User: The target is the chaperone SicP from Vibrio, and the binder is a nanobody.
Target sequence: MNHELLLNRLGEKLGLPLVFDQSNQCMLLLDEHLMVSIAPNDQDWMLRCMLTTVEPEIEGKTFKRALQLNHALNELGIGHIFYEESTRALIYQVRIHSPQNGDEIFEQLTEVVSQYEQLYTDFHQNNLSNEHVTSLGGVHYAD
Starting binder sequence: EVQLVESGGGLVQAGGSLRLSCVASGITLSKRSMAWYRQPPGNERDWVATIISNSRLYADSVKGRFTVSRDNAKNTLYLQMNSLEPEDTATYYCWDTNNEIWGQGTLVTVSS

Structure prediction before any mutation:
Amino acid sequence: MNHELLLNRLGEKLGLPLVFDQSNQCMLLLDEHLMVSIAPNDQDWMLRCMLTTVEPEIEGKTFKRALQLNHALNELGIGHIFYEESTRALIYQVRIHSPQNGDEIFEQLTEVVSQYEQLYTDFHQNNLSNEHVTSLGGVHYAD
Amino acid sequence: EVQLVESGGGLVQAGGSLRLSCVASGITLSKRSMAWYRQPPGNERDWVATIISNSRLYADSVKGRFTVSRDNAKNTLYLQMNSLEPEDTATYYCWDTNNEIWGQGTLVTVSS
């Protein structure tokens, strides 16, 4: 598998040249604040999206919300949220299993960005509550 | 058949503003990845902006001056161009990244 060929094709689909940095990842900054890392990991590709840093004053609420969203992602969406202790960050991650070409990566990226937008809004518009998650991707659970 | 039709081009003075439209038929634009490119006279097409879902990427040369947006009800992609410079003179194309289809272009001329 030639990682550079797959990344080049992804860049063609996005309209801009993409290259791996010294850490073997490609970083996208959407709307000046939505950070997406695109990197190969052996046969797979990882999409990692920065959601938020965990503030000590609301740490418990933040982790509880992340667990609630992970349940919803398992039922209605894709990927998962994990905590990276070294940066104190919540990361939304999607694994692309053995993509055959850059088109597969592009299709997943489009879906991942849509999901990421909604998760990011949840953490940044005062939606940290004890309520169950009622929507992902525009679908609402009725209560 | 998928078609993209750009409009809104014209002659504008430096410092002025213009809004380009790209109307799609044969596809639904909502949640699709779409892009704007431009081709200055005698040069290759240059990337301008891309919209993925509702999030946007911009070329450094237009960042802060141009805004891409989408109206799902009208199945139309927009490019709002502010603080235009003579270097922005080009034929502007919209591009459907999923089907890899170009529109026919709309000419923007920025006079000094």
Every structure and every effect on binding discussed here is computed from models, and none has been tested in the laboratory. The starting binder is the first template. Take I52N: could it give the binder a tighter hold on the target?

Expert: Counting straight along the chain, I52 sits in the binder's CDR2. In the template its side chain lies against L14, T110 and V113 of the target, a mostly greasy patch on the helices. The prediction is no, a much looser hold. The model can't settle on a placement for the N52 variant, so there are no new contacts to read. A likely reason is polarity: asparagine's amide is a poor exchange for isoleucine's hydrocarbon against L14 and V113. The template keeps I52.

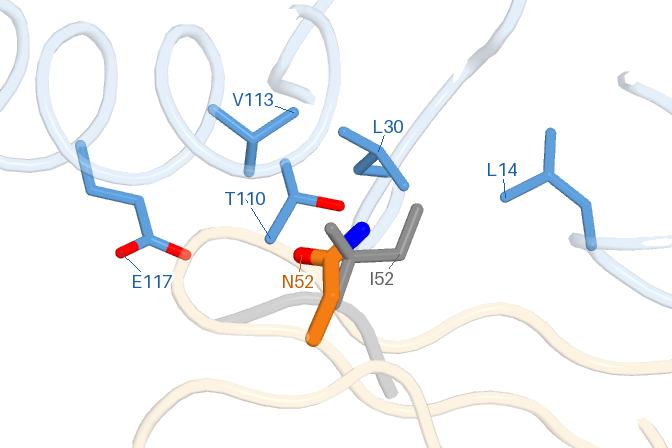
I52N in close-up, with the old side chain in gray, the new one in orange and target residues including L14, T110 and V113 in blue; the variant is laid onto the earlier design's pose. Throughout, dashed lines are the polar contacts of just the one model drawn; a bond that most other predictions lack is treated as absent in the text.

User: Next, a variant with two edits, K31R in CDR1 and E100D in CDR3. Tag it better, worse or tie.

Expert: In the template, the binder's K31 makes only marginal contact with the target's T110. E100 does far more, forming salt bridges with R9 and K13 of the target. The predicted tag is worse, by a wide margin. No reliable pose comes out for this variant, so the fate of those salt bridges can't be read directly. Both edits keep their charge, which means lost charge can't be the explanation. Since they were made together, this result alone can't say which one matters. Neither is carried forward.

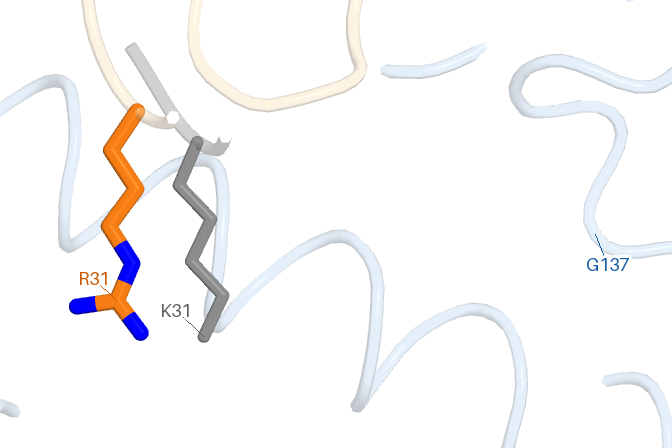
K31R in close-up, with the target's G137 drawn.

User: Back in CDR2, consider I52Q together with N54E. With these edits, is binding to the target tightened or loosened?

Expert: I52 has the same greasy neighbors as before: L14, T110 and V113. The binder's N54 contributes through its backbone, which hydrogen-bonds to the target's E117. Binding is loosened, and heavily, by the model's estimate. Again the pose is too uncertain to give contacts. Two explanations are open. Q52 puts a polar group where I52 met hydrophobic side chains, and E54 brings a negative charge close to E117, which is also negative. The pair can't be separated here, though the polar swap at 52 recalls I52N. The template stands.

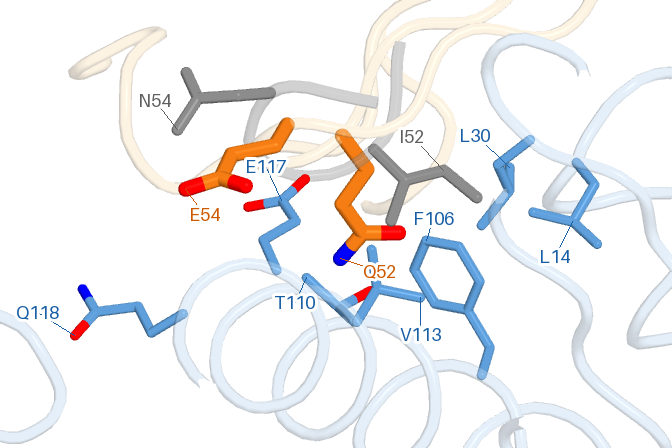
I52Q and N54E in close-up, laid onto the earlier design's pose, with target residues including L14, V113 and E117.

User: What about E100D by itself? Would the binder hold onto the target more firmly with it?

Expert: E100 is the CDR3 residue whose carboxylate pairs with R9 and K13 on the target. With aspartate there, the prediction is no, far less firmly. So this edit is enough on its own to cause a large predicted loss, which leaves K31R's part in the earlier pair unknown. The variant has no trustworthy pose. Aspartate has the same charge on a shorter side chain, so one inference is that it can't serve R9 and K13 as well. E100 stays in the template.

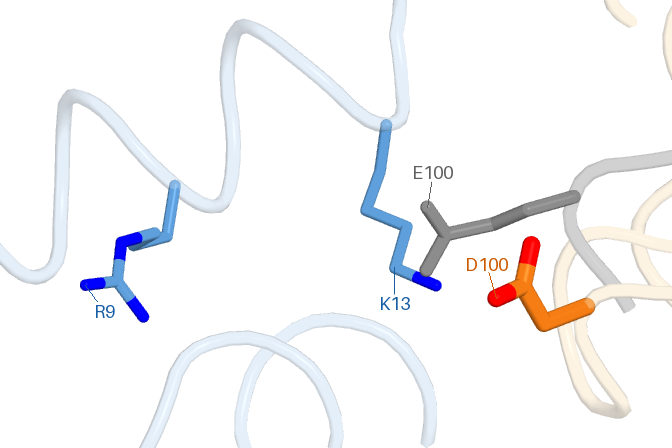
E100D in close-up, with the target's R9 and K13.

User: Then K31G, which removes the CDR1 side chain almost entirely. Pick the right word for this variant's binding: stronger or weaker?

Expert: K31 has only a faint contact with the target's T110, so little is at stake. The predicted answer is neither; the two come out about equal. G31 keeps the same faint contact with T110, and the binder's Y37 now rests against the target's G15. The likely reading is that the lysine side chain was contributing little. As the variant doesn't beat the template, K31 stays.

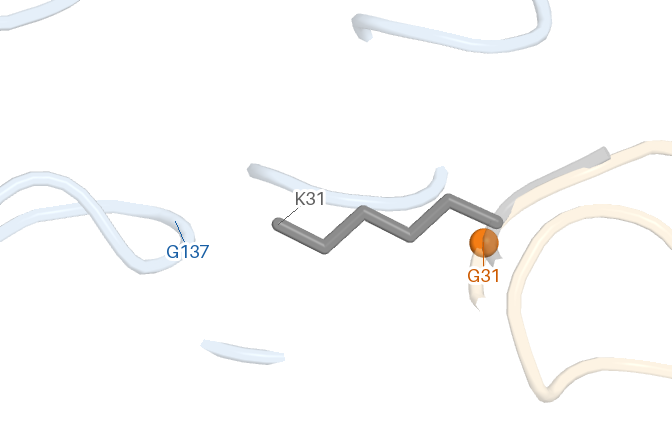
K31G in close-up, with the target's G137 drawn.

User: Now CDR3, with T97S. Is it harmful or helpful to the complex with the target?

Expert: T97 hydrogen-bonds to the target's K13 through its backbone, and its side chain packs against K13 and F106. The edit is predicted to be helpful, a plain improvement. S97 keeps the backbone hydrogen bond and the contact with F106, while its hydroxyl gains a hydrogen bond to the backbone of K13. It gives up the packing on K13. Elsewhere, Y37 of the binder gains packing on G15 and a hydrogen bond to its backbone, while I52 loses touch with T110. The extra hydrogen bonds plausibly account for the gain. S97 joins the template.

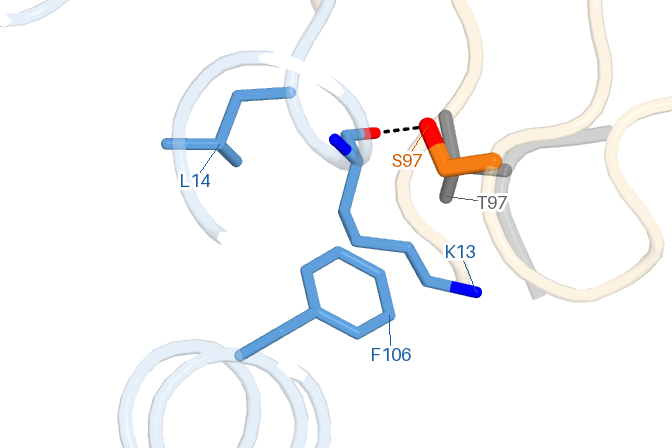
T97S in close-up, with the target's K13, L14 and F106.

User: With S97 in the template, could S97D give the binder a tighter hold?

Expert: S97 now has two hydrogen bonds to K13, one from its backbone and one from its side chain to K13's backbone, plus packing on F106. The prediction is no, a much looser hold. The model offers no dependable pose for D97. K13 is positively charged, so a negative side chain might have looked attractive here. One possible reason it fails is that a charged group is a poor neighbor for the aromatic ring of F106, but the contacts can't confirm that. S97 remains.

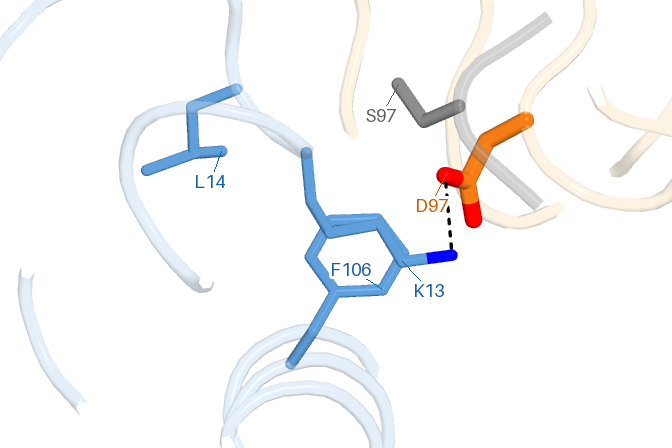
S97D in close-up, with the target's K13, L14 and F106.

User: A triple variant next: S55R in CDR2, with N98T and E100Q in CDR3. Better, worse or tie?

Expert: In the template, S55 packs on the target's L30 and hydrogen-bonds to E117 through both backbone and side chain. N98 makes a backbone hydrogen bond to K13 and packs on F106, and E100 holds its salt bridges with R9 and K13. The predicted tag is worse, by a large margin. R55 does gain salt bridges with D31 and E117 and packs on L30 and V113. But T98 has no steady contact, Q100 only grazes E12, and the whole binder shifts on the target. S33 now hydrogen-bonds to the backbone of K13 and L14 but leaves F106, and W47 moves from G15 to P17. Glutamine has no charge to offer R9 and K13, a likely part of the loss, though three edits share the blame. None is kept.

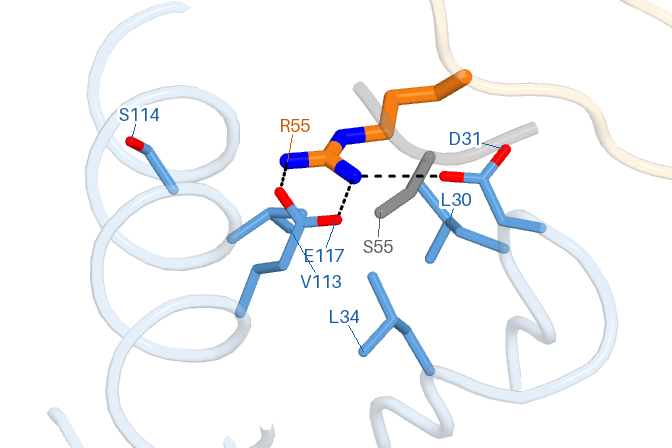
S55R in close-up, with target residues including L30, D31 and E117.

User: Another triple: S33A in CDR1, with S97P and N98Y in CDR3. Is binding tightened or loosened?

Expert: S33, S97 and N98 all touch the target's F106, and S97 and N98 also hydrogen-bond to K13. Binding is tightened, a plain gain by prediction. A33 still packs on F106. P97 keeps its backbone hydrogen bond to K13 and packs on both K13 and F106, but the serine's side-chain hydrogen bond is gone. Y98 loses its backbone hydrogen bond and stays against F106. I52 regains T110, while Y37 lets go of G15. The set swaps polar groups for greasier or aromatic ones around F106, which may be why it helps, but no single edit can take the credit. All three enter the template.

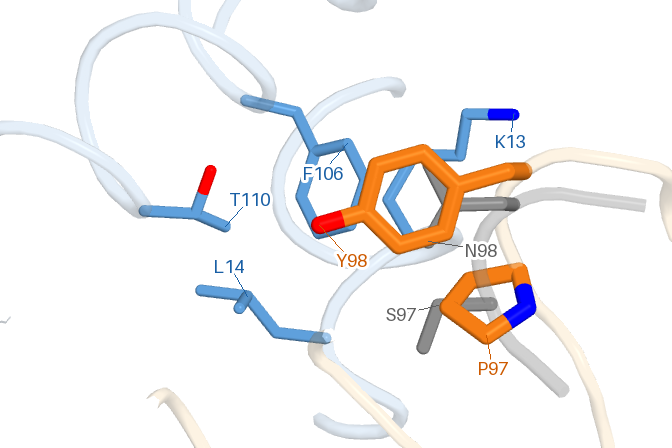
S97P and N98Y in close-up, with the target's K13, L14, F106 and T110.

User: In CDR2, S53Q lengthens a small polar side chain. Would the binder hold on more firmly with it?

Expert: S53 packs on the target's S114 and hydrogen-bonds to E117 with its hydroxyl. The prediction is no, much less firmly. Q53 still packs on S114, adds packing on T110 and forms a side-chain hydrogen bond to T110's backbone, but the bond to E117 disappears. Glutamine is polar too, so polarity isn't the issue. Its greater bulk and the lost E117 bond are the likelier causes, although the new contacts make so large a drop hard to explain fully. S53 stays.

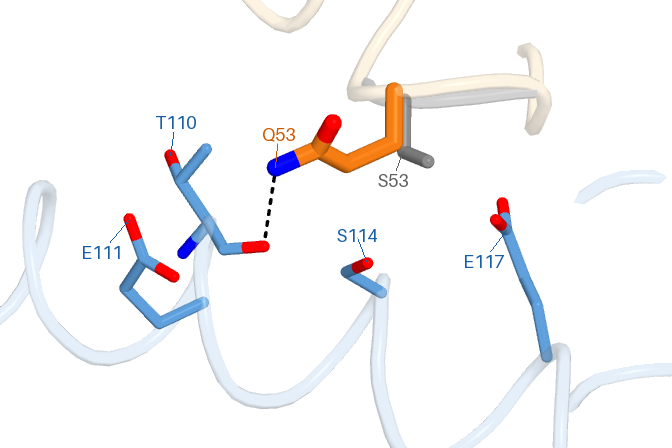
S53Q in close-up, with the target's T110, E111, S114 and E117.

User: R56W puts a large aromatic at the end of CDR2. Stronger or weaker?

Expert: R56 is devoted to the target's D31, with a salt bridge, packing and hydrogen bonds that involve its backbone. The predicted word is weaker, a plain loss rather than a collapse. W56 keeps a backbone-to-backbone hydrogen bond and still packs on D31, but the salt bridge is gone. Y98 of the binder picks up a hydrogen bond to T110, which evidently doesn't make up the difference. The simplest inference is that tryptophan has no positive charge to answer D31's negative one. The template keeps R56.

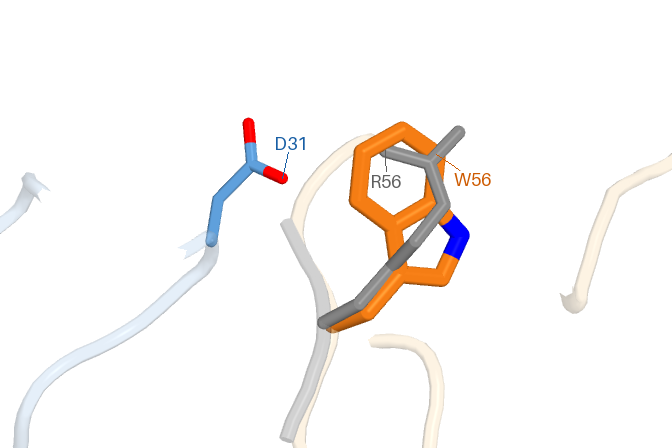
R56W in close-up, with the target's D31.

User: Then three at once: S53N and N54W in CDR2, and P97Y in CDR3. Harmful or helpful?

Expert: S53 reaches S114 and E117, N54 hydrogen-bonds to E117 through its backbone, and P97 holds K13 and F106. Together the edits are predicted to be harmful, and severely so. No believable pose emerges, so their contacts are unknown. Two of the three put big aromatic rings where smaller residues sat, and crowding is a reasonable guess. Which edit does the damage can't be told. The template is unchanged.

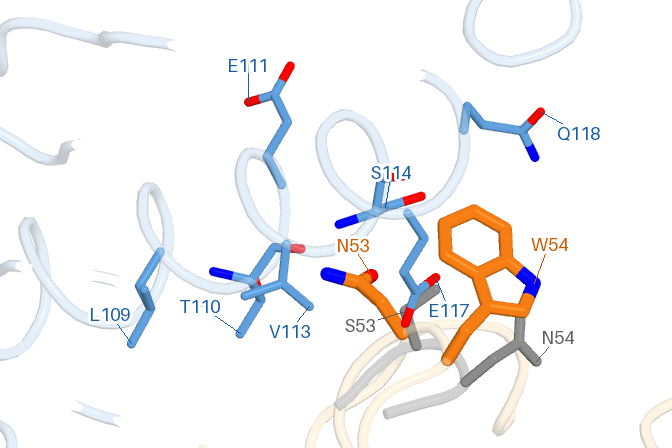
S53N and N54W in close-up, laid onto the earlier design's pose, with target residues including T110, S114 and E117.

User: Y58L, just after the CDR2 contacts, comes with N99T in CDR3. Could this pair give a tighter hold?

Expert: Neither Y58 nor N99 has a steady contact with the target in the template. The prediction is yes, a plainly tighter hold. Yet L58 and T99 don't touch the target steadily either, and the one recorded change is a loss: I52 no longer packs on L14, though it keeps T110 and V113. The contacts don't explain this gain. An indirect effect within the binder is possible, but nothing here shows it, and the two edits can't be told apart. Both go into the template.

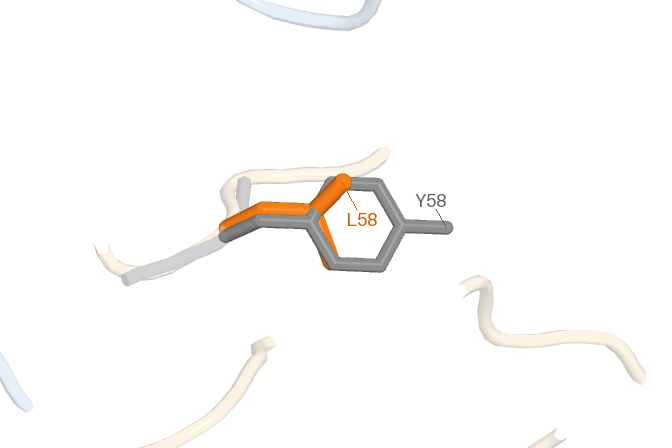
Y58L in close-up, with no target residue near enough to be drawn.

User: Next is R56S with L57K and P97E. Better, worse or tie?

Expert: R56 has its salt bridge and hydrogen bonds with D31, L57 packs on the target's L30, and P97 sits against K13 and F106. The predicted tag is worse, by a wide margin, with no pose firm enough to interpret. Each edit has a plausible cost: R56S drops the positive charge facing D31, L57K sets a charge beside greasy L30, and P97E sets one beside F106. Their shares can't be separated. All three are left out.

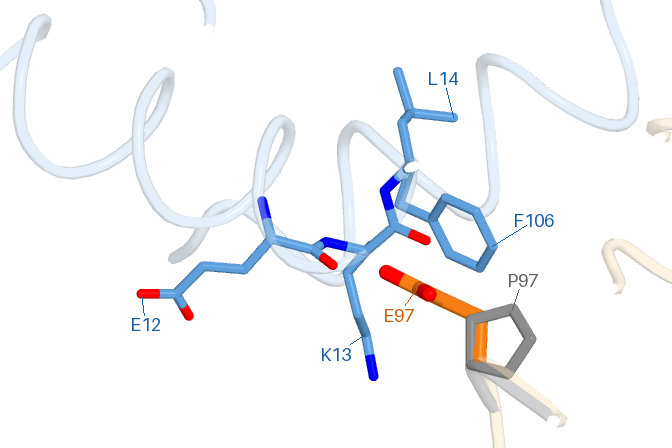
P97E in close-up, laid onto the earlier design's pose, with the target's E12, K13, L14 and F106.

User: And I52E: is binding tightened or loosened?

Expert: I52 now packs on T110 and V113. Binding is loosened, and by a lot, according to the model. The pose is again unreliable. Glutamate brings a full negative charge to a spot where isoleucine met V113's hydrocarbon, so the likely cost is burying that charge. I52 stays.

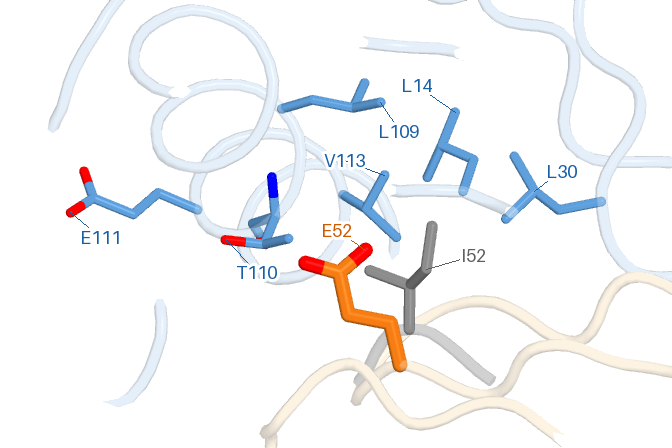
I52E in close-up, laid onto the earlier design's pose, with target residues including L14, T110 and V113.

User: So which design is best overall, and what does this target want from a binder?

Expert: The best is the template as it now stands, the variant that brought in Y58L and N99T. Relative to the start it carries S33A, T97P (reached by way of serine), N98Y, Y58L and N99T, and it is predicted to bind far better than the start.
Final binder sequence: EVQLVESGGGLVQAGGSLRLSCVASGITLSKRAMAWYRQPPGNERDWVATIISNSRLLADSVKGRFTVSRDNAKNTLYLQMNSLEPEDTATYYCWDPYTEIWGQGTLVTVSS

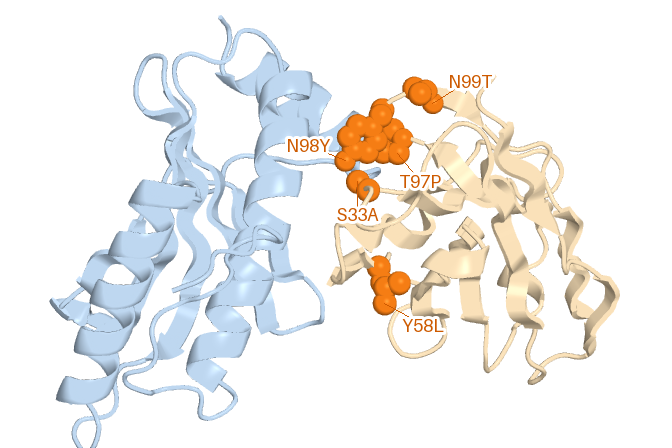
The whole final complex, with the target in pale blue, the binder in pale orange and the side chains that differ from the start as orange spheres.

User: And the lessons?

Expert: The predictions favor a greasy side chain at 52, against T110 and V113. Isoleucine is the only one tried; asparagine and glutamate each lost heavily alone, and glutamine did so alongside N54E. At 100 they favor glutamate, facing R9 and K13: the shorter aspartate fails by itself, and uncharged glutamine was part of a losing set. At 56, arginine suits D31, and tryptophan costs binding.

Position 53 favors a small serine that reaches E117; glutamine there loses badly. Next to it, the backbone of N54 and both the backbone and side chain of S55 also hold E117, while L57 covers L30. Replacements at 54, 55 and 57 were tried only in losing combinations, so the case for keeping those residues is softer.

Around F106 and K13, position 97 does well with something compact and uncharged. Serine beats threonine, and proline arrived in a winning set, while aspartate fails alone and glutamate and tyrosine appeared only in losing sets. A33 and Y98 look suitable beside F106, but they came in with P97, so their separate worth is unknown. K31 matters little, since glycine does about as well. The gain from L58 and T99 is a reminder that residues without target contacts can shift a prediction for reasons the contacts don't reveal.

What to avoid, then, is polar or charged groups at 52, a negative charge at 97, a shortened acid at 100, and the loss of the positive charge at 56.